The target is the CRISPR-associated endonuclease Cas2 from Frankiaceae.

Target sequence: MTEPDGRFLVSFDVSSDRRRRKVATALERHGPKVLRSVYDLDLSVGRLDRLAARLTGLVEPDDHIVIVPYCPRCRQ

Starting antibody Fv, with heavy (HC) and light (LC) chains each numbered sequentially: VH: QVQLQESGPGLVKPSETLSLTCTVSGYFIKDDDQLNWIRQPFGKGLEWMGYITGKNIMVFNPSLKNRVTISRDTSKNQFSLKLSSVTAADTAVYYCARVRRKYHDAYWGQGTTVTVSS VL: DIQMTQSPSSLSASVGDRVTITCRASQDISNYLNWYQQKPGKAPKLLIYYASSLQSGVPSRFSGSGSGTDYTFTISSLQPEDIATYFCQQDYQVLATFGGGTKLEIK

Co-folded model of the target and the binder:
Amino acid sequence: MTEPDGRFLVSFDVSSDRRRRKVATALERHGPKVLRSVYDLDLSVGRLDRLAARLTGLVEPDDHIVIVPYCPRCRQ
Amino acid sequence: QVQLQESGPGLVKPSETLSLTCTVSGYFIKDDDQLNWIRQPFGKGLEWMGYITGKNIMVFNPSLKNRVTISRDTSKNQFSLKLSSVTAADTAVYYCARVRRKYHDAYWGQGTTVTVSS
Amino acid sequence: DIQMTQSPSSLSASVGDRVTITCRASQDISNYLNWYQQKPGKAPKLLIYYASSLQSGVPSRFSGSGSGTDYTFTISSLQPEDIATYFCQQDYQVLATFGGGTKLEIK
Repeated sequence: MTEPDGRFLVSFDVSSDRRRRKVATALERHGPKVLRSVYDLDLSVGRLDRLAARLTGLVEPDDHIVIVPYCPRCRQ
Repeated sequence: QVQLQESGPGLVKPSETLSLTCTVSGYFIKDDDQLNWIRQPFGKGLEWMGYITGKNIMVFNPSLKNRVTISRDTSKNQFSLKLSSVTAADTAVYYCARVRRKYHDAYWGQGTTVTVSS
Repeated sequence: DIQMTQSPSSLSASVGDRVTITCRASQDISNYLNWYQQKPGKAPKLLIYYASSLQSGVPSRFSGSGSGTDYTFTISSLQPEDIATYFCQQDYQVLATFGGGTKLEIK
């Protein structure tokens, strides 16, 4: 059985243009860009864990990636 | 074997920043570990605040957005919580926990009480 | 958010009694349900994961069952060292939520 699906907003502040492009490329596979440096992803919990591991290989200590789970049907 | 222990000031003034540290012993934090903060306000249920991975990927509860920062200190095998602009509603017992979903394990600290008061 | 309703909030029983605690989720969580024990002054300890799987080192008197929205935690023969608060936690979403807890005391 597949893991439960989830929705996530991902924002990032990455200082290197090269690393920023690599981060954006990794996120684009899972959902659209909705604002500058913000992506709206549709992932299972297991796929989120794997994405976090991939992003770990792309970032440096001064970079910031923040992931927020949300409910698309919920208001406020 | 694996032990987590919270530390930090037990009293914080309103509008200031609550700051706690979790020290991990018996285990070295791995890059993909999920290092969580959970709290329990007095008389209320437990509330998951968020986690950080060993490489500074943060995932946090949207109800606490903009106020929560989670960070780590690799050299000290520690991770920390900062909660900004605190009010009396942030008075709670605060726990740290290491979760490894692949191995079905979770190790929690004993908790530390933080009171927000003038 | 998935709401977890746990009952009872407190329970008093004798050594040797069978103890049952329930959790109900506001939606189907497909057995992604954990049970924790927290003894006074101690860290919470994971006892059961995925509704019914016993964590390593946990005595066999502890068990879990259920599916969908309704889950049950059972102690088959209560021991004096089982004084604790027990709580459930759904693991279905990244946004974990918890039952309100059951404080268990020995008569």

All structures and binding outcomes here are computed predictions, not laboratory measurements.

## Mutant 1

HC Phe60, in CDR-H2, rests against target Val66 and shares a backbone hydrogen bond with Ile67. What happens on mutating phenylalanine 60 to threonine?

Result: The modelled interaction gets much stronger, and this mutant becomes the parent sequence. Thr60 keeps the backbone bond but leaves Val66. HC Asn56 gains hydrogen bonds to the target backbone at Glu60 and Asp63, and LC Val94 reaches target Pro69. The smaller side chain may let the loop settle better.

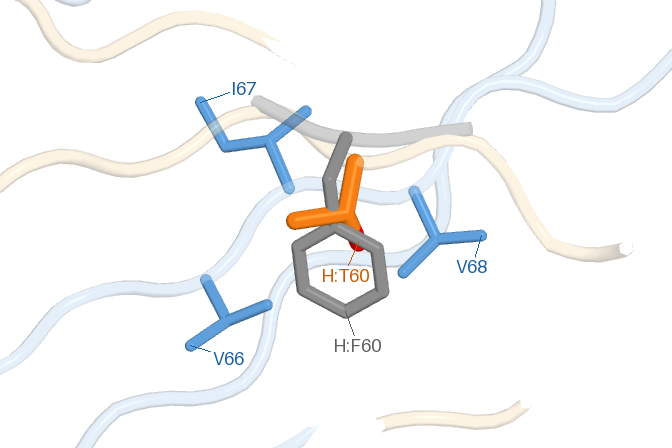
HC phenylalanine 60 to threonine beside Val66, Ile67 and Val68, with the old side chain gray, the new orange and target residues blue. In every panel, a dashed line is a polar contact in that particular model; the text counts only contacts that most of the models share.

## Mutant 2

HC Gln34 hydrogen-bonds to Asp49 on a target helix, while HC Arg101, in CDR-H3, forms a salt bridge with Asp49 and touches Val45. What do glutamine 34 to histidine and arginine 101 to glutamate do together?

Result: Predicted binding is about the same, and the parent sequence stays. His34 keeps the hydrogen bond, while Glu101 puts a like charge near Asp49. The contacts do not explain why this is tolerated.

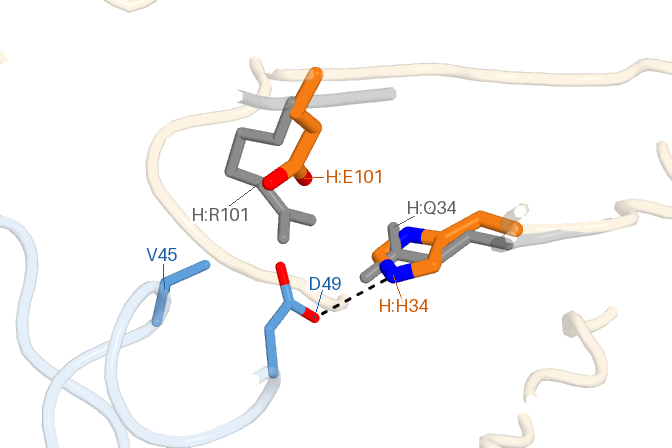
HC arginine 101 to glutamate and glutamine 34 to histidine, with target Val45 and Asp49.

## Mutant 3

HC Asn56, in CDR-H2, hydrogen-bonds to the target backbone at Glu60, Asp63 and Ile65. How does lengthening asparagine 56 to glutamine play out?

Result: The predicted effect is positive, and the mutation is kept. Gln56 retains only the Ile65 bond but lies against target Pro61 and Asp63, while HC Lys55 bonds to the backbone of target Val59. These contacts may outweigh the lost bonds.

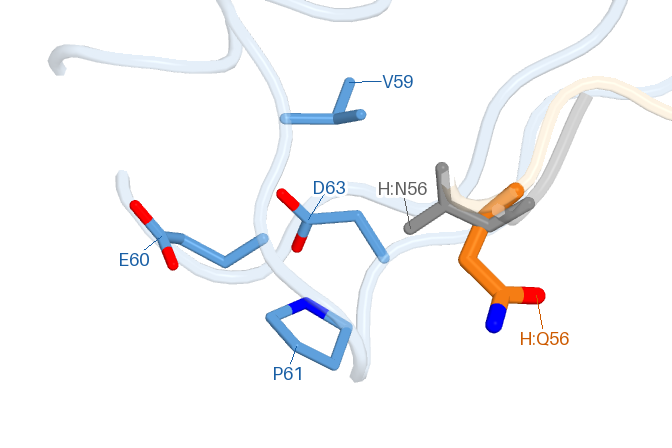
HC asparagine 56 to glutamine, with target Val59, Glu60, Pro61 and Asp63.

## Mutant 4

HC Met58 pairs its backbone with Ile65 and Ile67 on a target strand and touches Val66, while HC Arg101 bridges to target Asp49. What follows from methionine 58 to tyrosine plus arginine 101 to lysine?

Result: This is a poorer predicted binder and is dropped. Tyr58 keeps the backbone pairing but trades Val66 for His64. Lys101 loses the salt bridge and only grazes target Val45. Either mutation could be responsible.

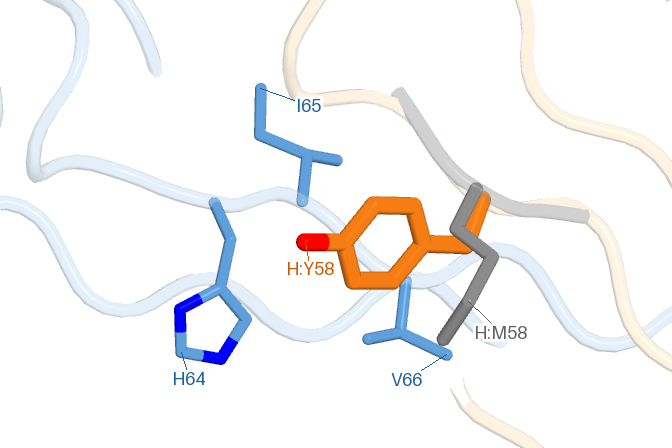
HC methionine 58 to tyrosine, with target His64, Ile65 and Val66.

## Mutant 5

HC Thr60 holds target Ile67 through its backbone. What if we return threonine 60 to phenylalanine?

Result: The modelled interaction gets weaker, so threonine stays. The ring regains target Val66 while HC Met58 loses it, suggesting that the two side chains compete for space.

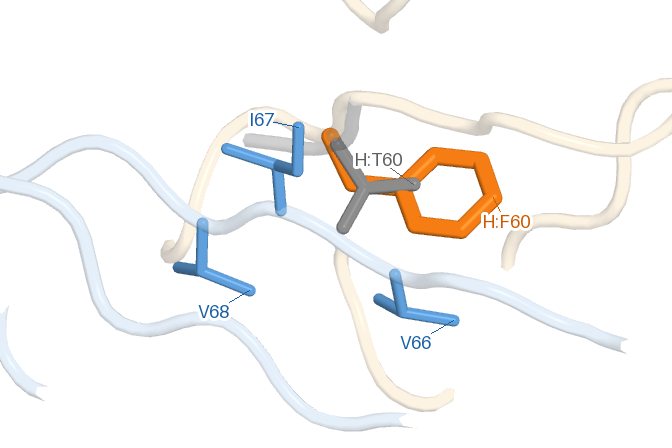
HC threonine 60 to phenylalanine, with target Val66, Ile67 and Val68.

## Mutant 6

HC Gln34 bonds to target Asp49, and HC Gln56 meets target Pro61 and Asp63. How do glutamine 34 to phenylalanine and glutamine 56 to tyrosine fare?

Result: The predicted effect is strongly negative, and neither is kept. No reliable bound structure emerges. Phenylalanine cannot hydrogen-bond through its side chain, but either ring might be the problem.

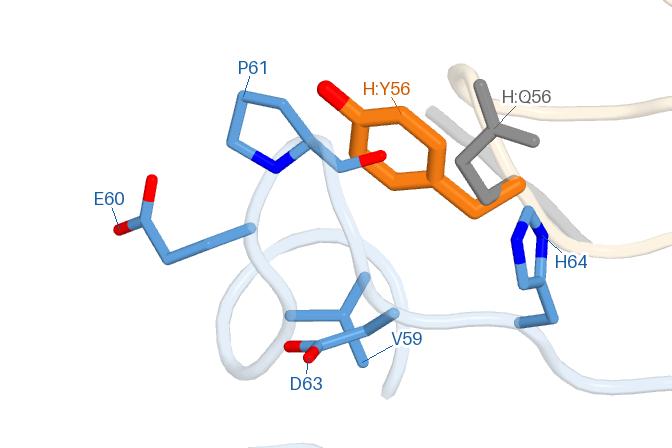
HC glutamine 56 to tyrosine, with target Glu60, Pro61, Asp63 and His64.

## Mutant 7

HC Met58 leans on target Val66 and pairs with the strand's backbone. Does shortening methionine 58 to serine matter?

Result: The mutant is a much poorer predicted binder and is discarded. The backbone bonds survive, but the Val66 contact goes, as do those from HC Trp48 to target Pro69 and HC Ile57 to target Ile67. A small polar side chain probably supports the surrounding packing poorly.

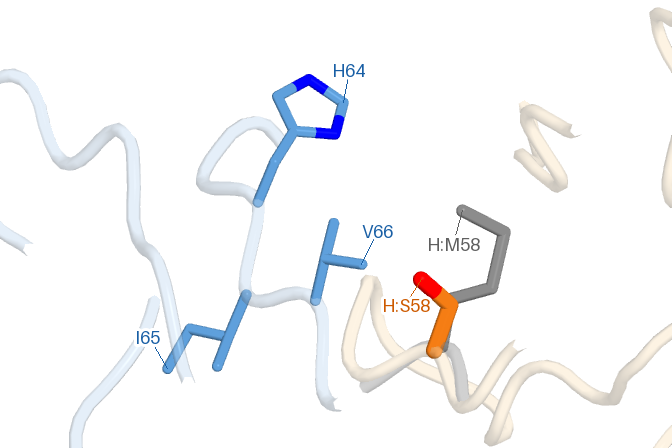
HC methionine 58 to serine, with target His64, Ile65 and Val66.

## Mutant 8

HC Thr53, in CDR-H2, only brushes Ala52 on the target helix. What comes of threonine 53 to leucine?

Result: The predicted effect is roughly neutral, leaving the parent sequence in place. Leu53 sits against Ala52, but HC Lys55 loses its bond to target Val59, so gains and losses may cancel.

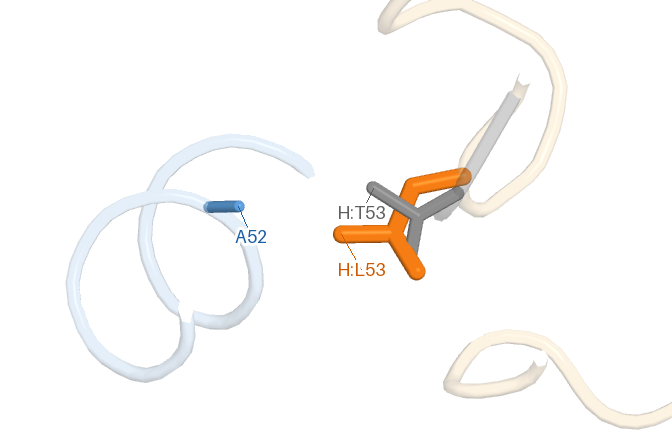
HC threonine 53 to leucine, with target Ala52.

## Mutant 9

HC Met58 touches target Val66, and HC Arg101 engages target Val45 and Asp49. What about methionine 58 to lysine with arginine 101 to lysine?

Result: The modelled interaction gets much weaker, and the pair is rejected. The antibody cannot be placed with confidence. Only position 58 differs from mutant 4, suggesting that a charge suits the nonpolar Val66 even less than tyrosine does.

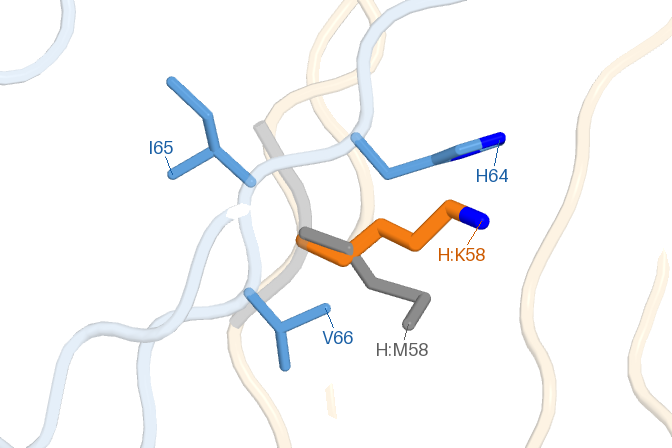
HC methionine 58 to lysine, with target His64, Ile65 and Val66.

## Mutant 10

HC Thr53 lies just within reach of target Ala52. What does threonine 53 to aspartate do?

Result: A large negative predicted effect rules it out. With no dependable structure the cause is uncertain, but the carboxylate may be repelled by nearby target Asp49 or be costly to bury.

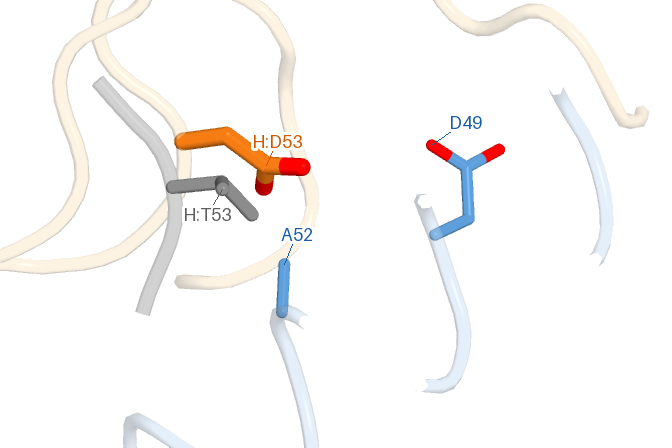
HC threonine 53 to aspartate, with target Asp49 and Ala52.

## Mutant 11

HC Ile57 nestles between the target's helix and strand, against Leu55, Ile65 and Ile67. How does this site respond to isoleucine 57 to phenylalanine?

Result: The mutant is a far poorer predicted binder, so isoleucine stays. Phe57 keeps those contacts and adds target Ala52, while HC Lys55 loses its bond to target Val59. The ring may be too bulky despite touching more.

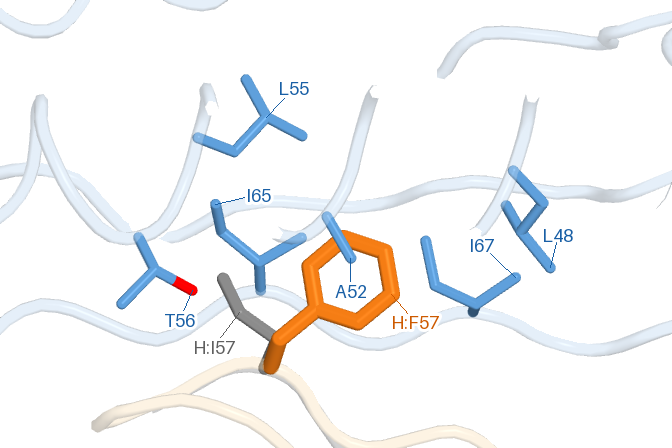
HC isoleucine 57 to phenylalanine, with target Ala52, Leu55, Ile65 and Ile67.

## Mutant 12

HC Arg101 lies along target Val45 and pairs its charge with Asp49. What is the effect of arginine 101 to tyrosine?

Result: The modelled interaction weakens sharply, and arginine is retained. Tyr101 touches Val45 and bonds to the backbone of target Gly46, but the salt bridge goes and HC Ile57 leaves target Leu55. Since mutant 2 tolerates losing the bridge, a shift caused by the ring seems the likelier explanation.

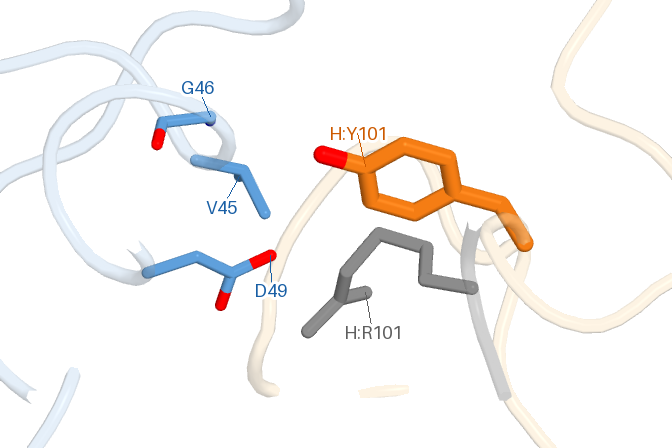
HC arginine 101 to tyrosine, with target Val45, Gly46 and Asp49 and the old binder overlaid on the new pose.

## Mutant 13

HC Thr53 skims target Ala52, and HC Gln56 contacts target Pro61 and Asp63. What happens with threonine 53 to valine and glutamine 56 to asparagine?

Result: This is a better predicted binder and becomes the parent sequence. Asn56 restores its bonds to the target backbone at Glu60 and Asp63. Only Val53 separates this design from mutant 1, so valine earns the credit for the gain over that design. It makes little contact with Ala52, but swapping a hydroxyl for a methyl may suit nonpolar surroundings.

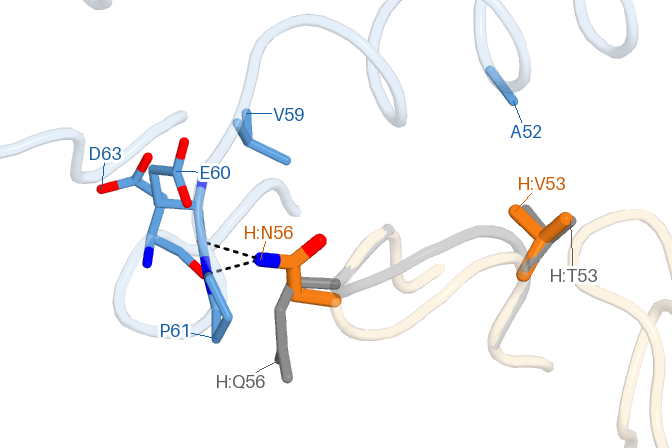
HC glutamine 56 to asparagine and threonine 53 to valine, with target Ala52, Glu60, Pro61 and Asp63.

## Mutant 14

HC Asn56 bonds to the target loop at Glu60 and Asp63, and HC Ile57 touches target Ala52, Leu55 and Ile65. Where do asparagine 56 to phenylalanine and isoleucine 57 to valine lead?

Result: The predicted effect is negative, and both are dropped. Val57 keeps the same partners, while Phe56 lies across target Val59, Glu60 and Pro61 without the loop hydrogen bonds. Their loss is a plausible cause, though neither mutation is tested alone.

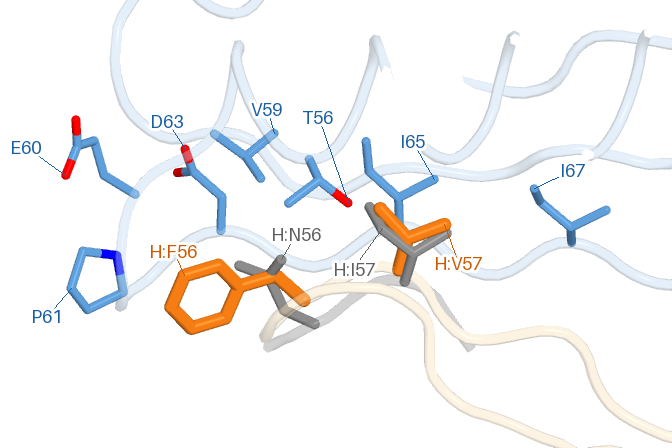
HC asparagine 56 to phenylalanine and isoleucine 57 to valine, with target Val59, Glu60, Pro61, Asp63 and Ile65.

## Mutant 15

HC Gly54 scarcely reaches target Thr56, and LC Tyr50, in CDR-L2, touches target Met1. What do glycine 54 to serine and tyrosine 50 to tryptophan bring?

Result: The modelled interaction hardly changes, and the parent sequence stands. Ser54 meets Thr56, Trp50 finds no lasting contact, and HC Arg101 loses its salt bridge. These changes may offset each other.

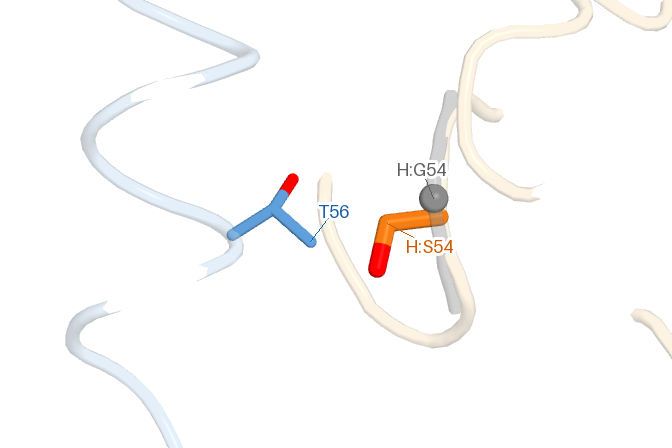
HC glycine 54 to serine, with target Thr56.

## Mutant 16

HC Met58 contacts target Val66, and LC Tyr32, in CDR-L1, rests on target Pro4. How do methionine 58 to threonine and tyrosine 32 to arginine turn out?

Result: Predicted binding stays about level, so neither is adopted. Thr58 keeps the backbone bonds but loses Val66, and Arg32 forms a salt bridge with target Glu3. That bridge may compensate, or threonine may simply fit better than serine.

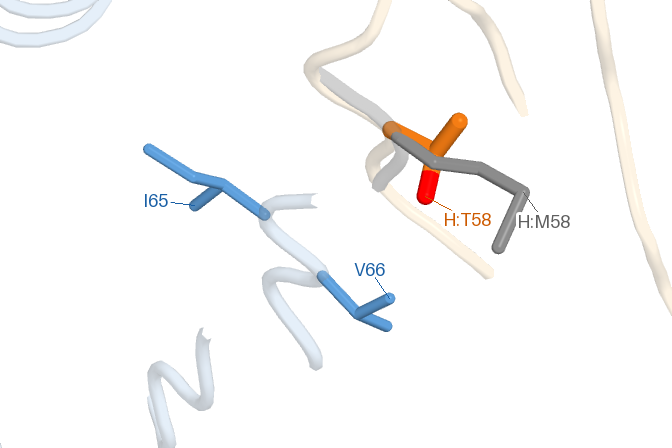
HC methionine 58 to threonine, with target Ile65 and Val66.

## What this target wants

The best design is mutant 13, a far better predicted binder than the start. It carries HC threonine 53 to valine and HC phenylalanine 60 to threonine.

Final sequence: VH: QVQLQESGPGLVKPSETLSLTCTVSGYFIKDDDQLNWIRQPFGKGLEWMGYIVGKNIMVTNPSLKNRVTISRDTSKNQFSLKLSSVTAADTAVYYCARVRRKYHDAYWGQGTTVTVSS VL: DIQMTQSPSSLSASVGDRVTITCRASQDISNYLNWYQQKPGKAPKLLIYYASSLQSGVPSRFSGSGSGTDYTFTISSLQPEDIATYFCQQDYQVLATFGGGTKLEIK

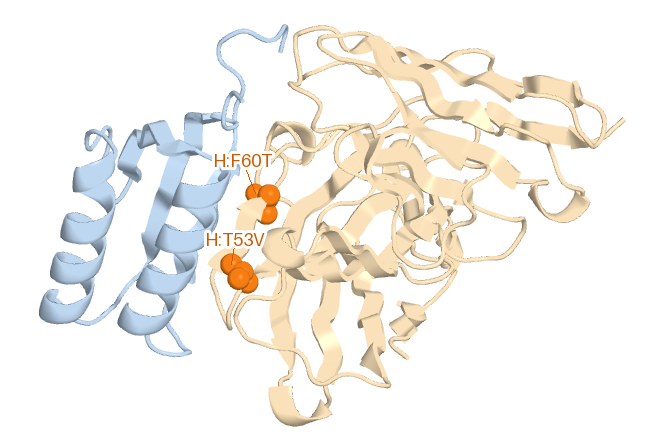
The final complex, with the target pale blue, the binder pale orange and side chains that differ from the start as orange spheres.

The predictions favor a CDR-H2 that pairs its backbone with target Ile65 and Ile67 through HC positions 56, 58 and 60. Along it, they favor nonpolar valine at 53, an amide at 56 facing the target loop, isoleucine at 57 between helix and strand, methionine at 58 against target Val66, and compact threonine at 60. HC Gln34 and Arg101 engage target Asp49, although the salt bridge appears dispensable. LC tyrosines cover the target's N-terminus, and LC Val94 meets target Phe8, Val45 and Pro69.

The predictions argue against aspartate at HC 53, phenylalanine at HC 57 or 60, serine or lysine at HC 58, and tyrosine at HC 101. Phenylalanine at HC 34 and aromatic rings at HC 56 or 58 also look unfavorable, though they appear only in paired mutations.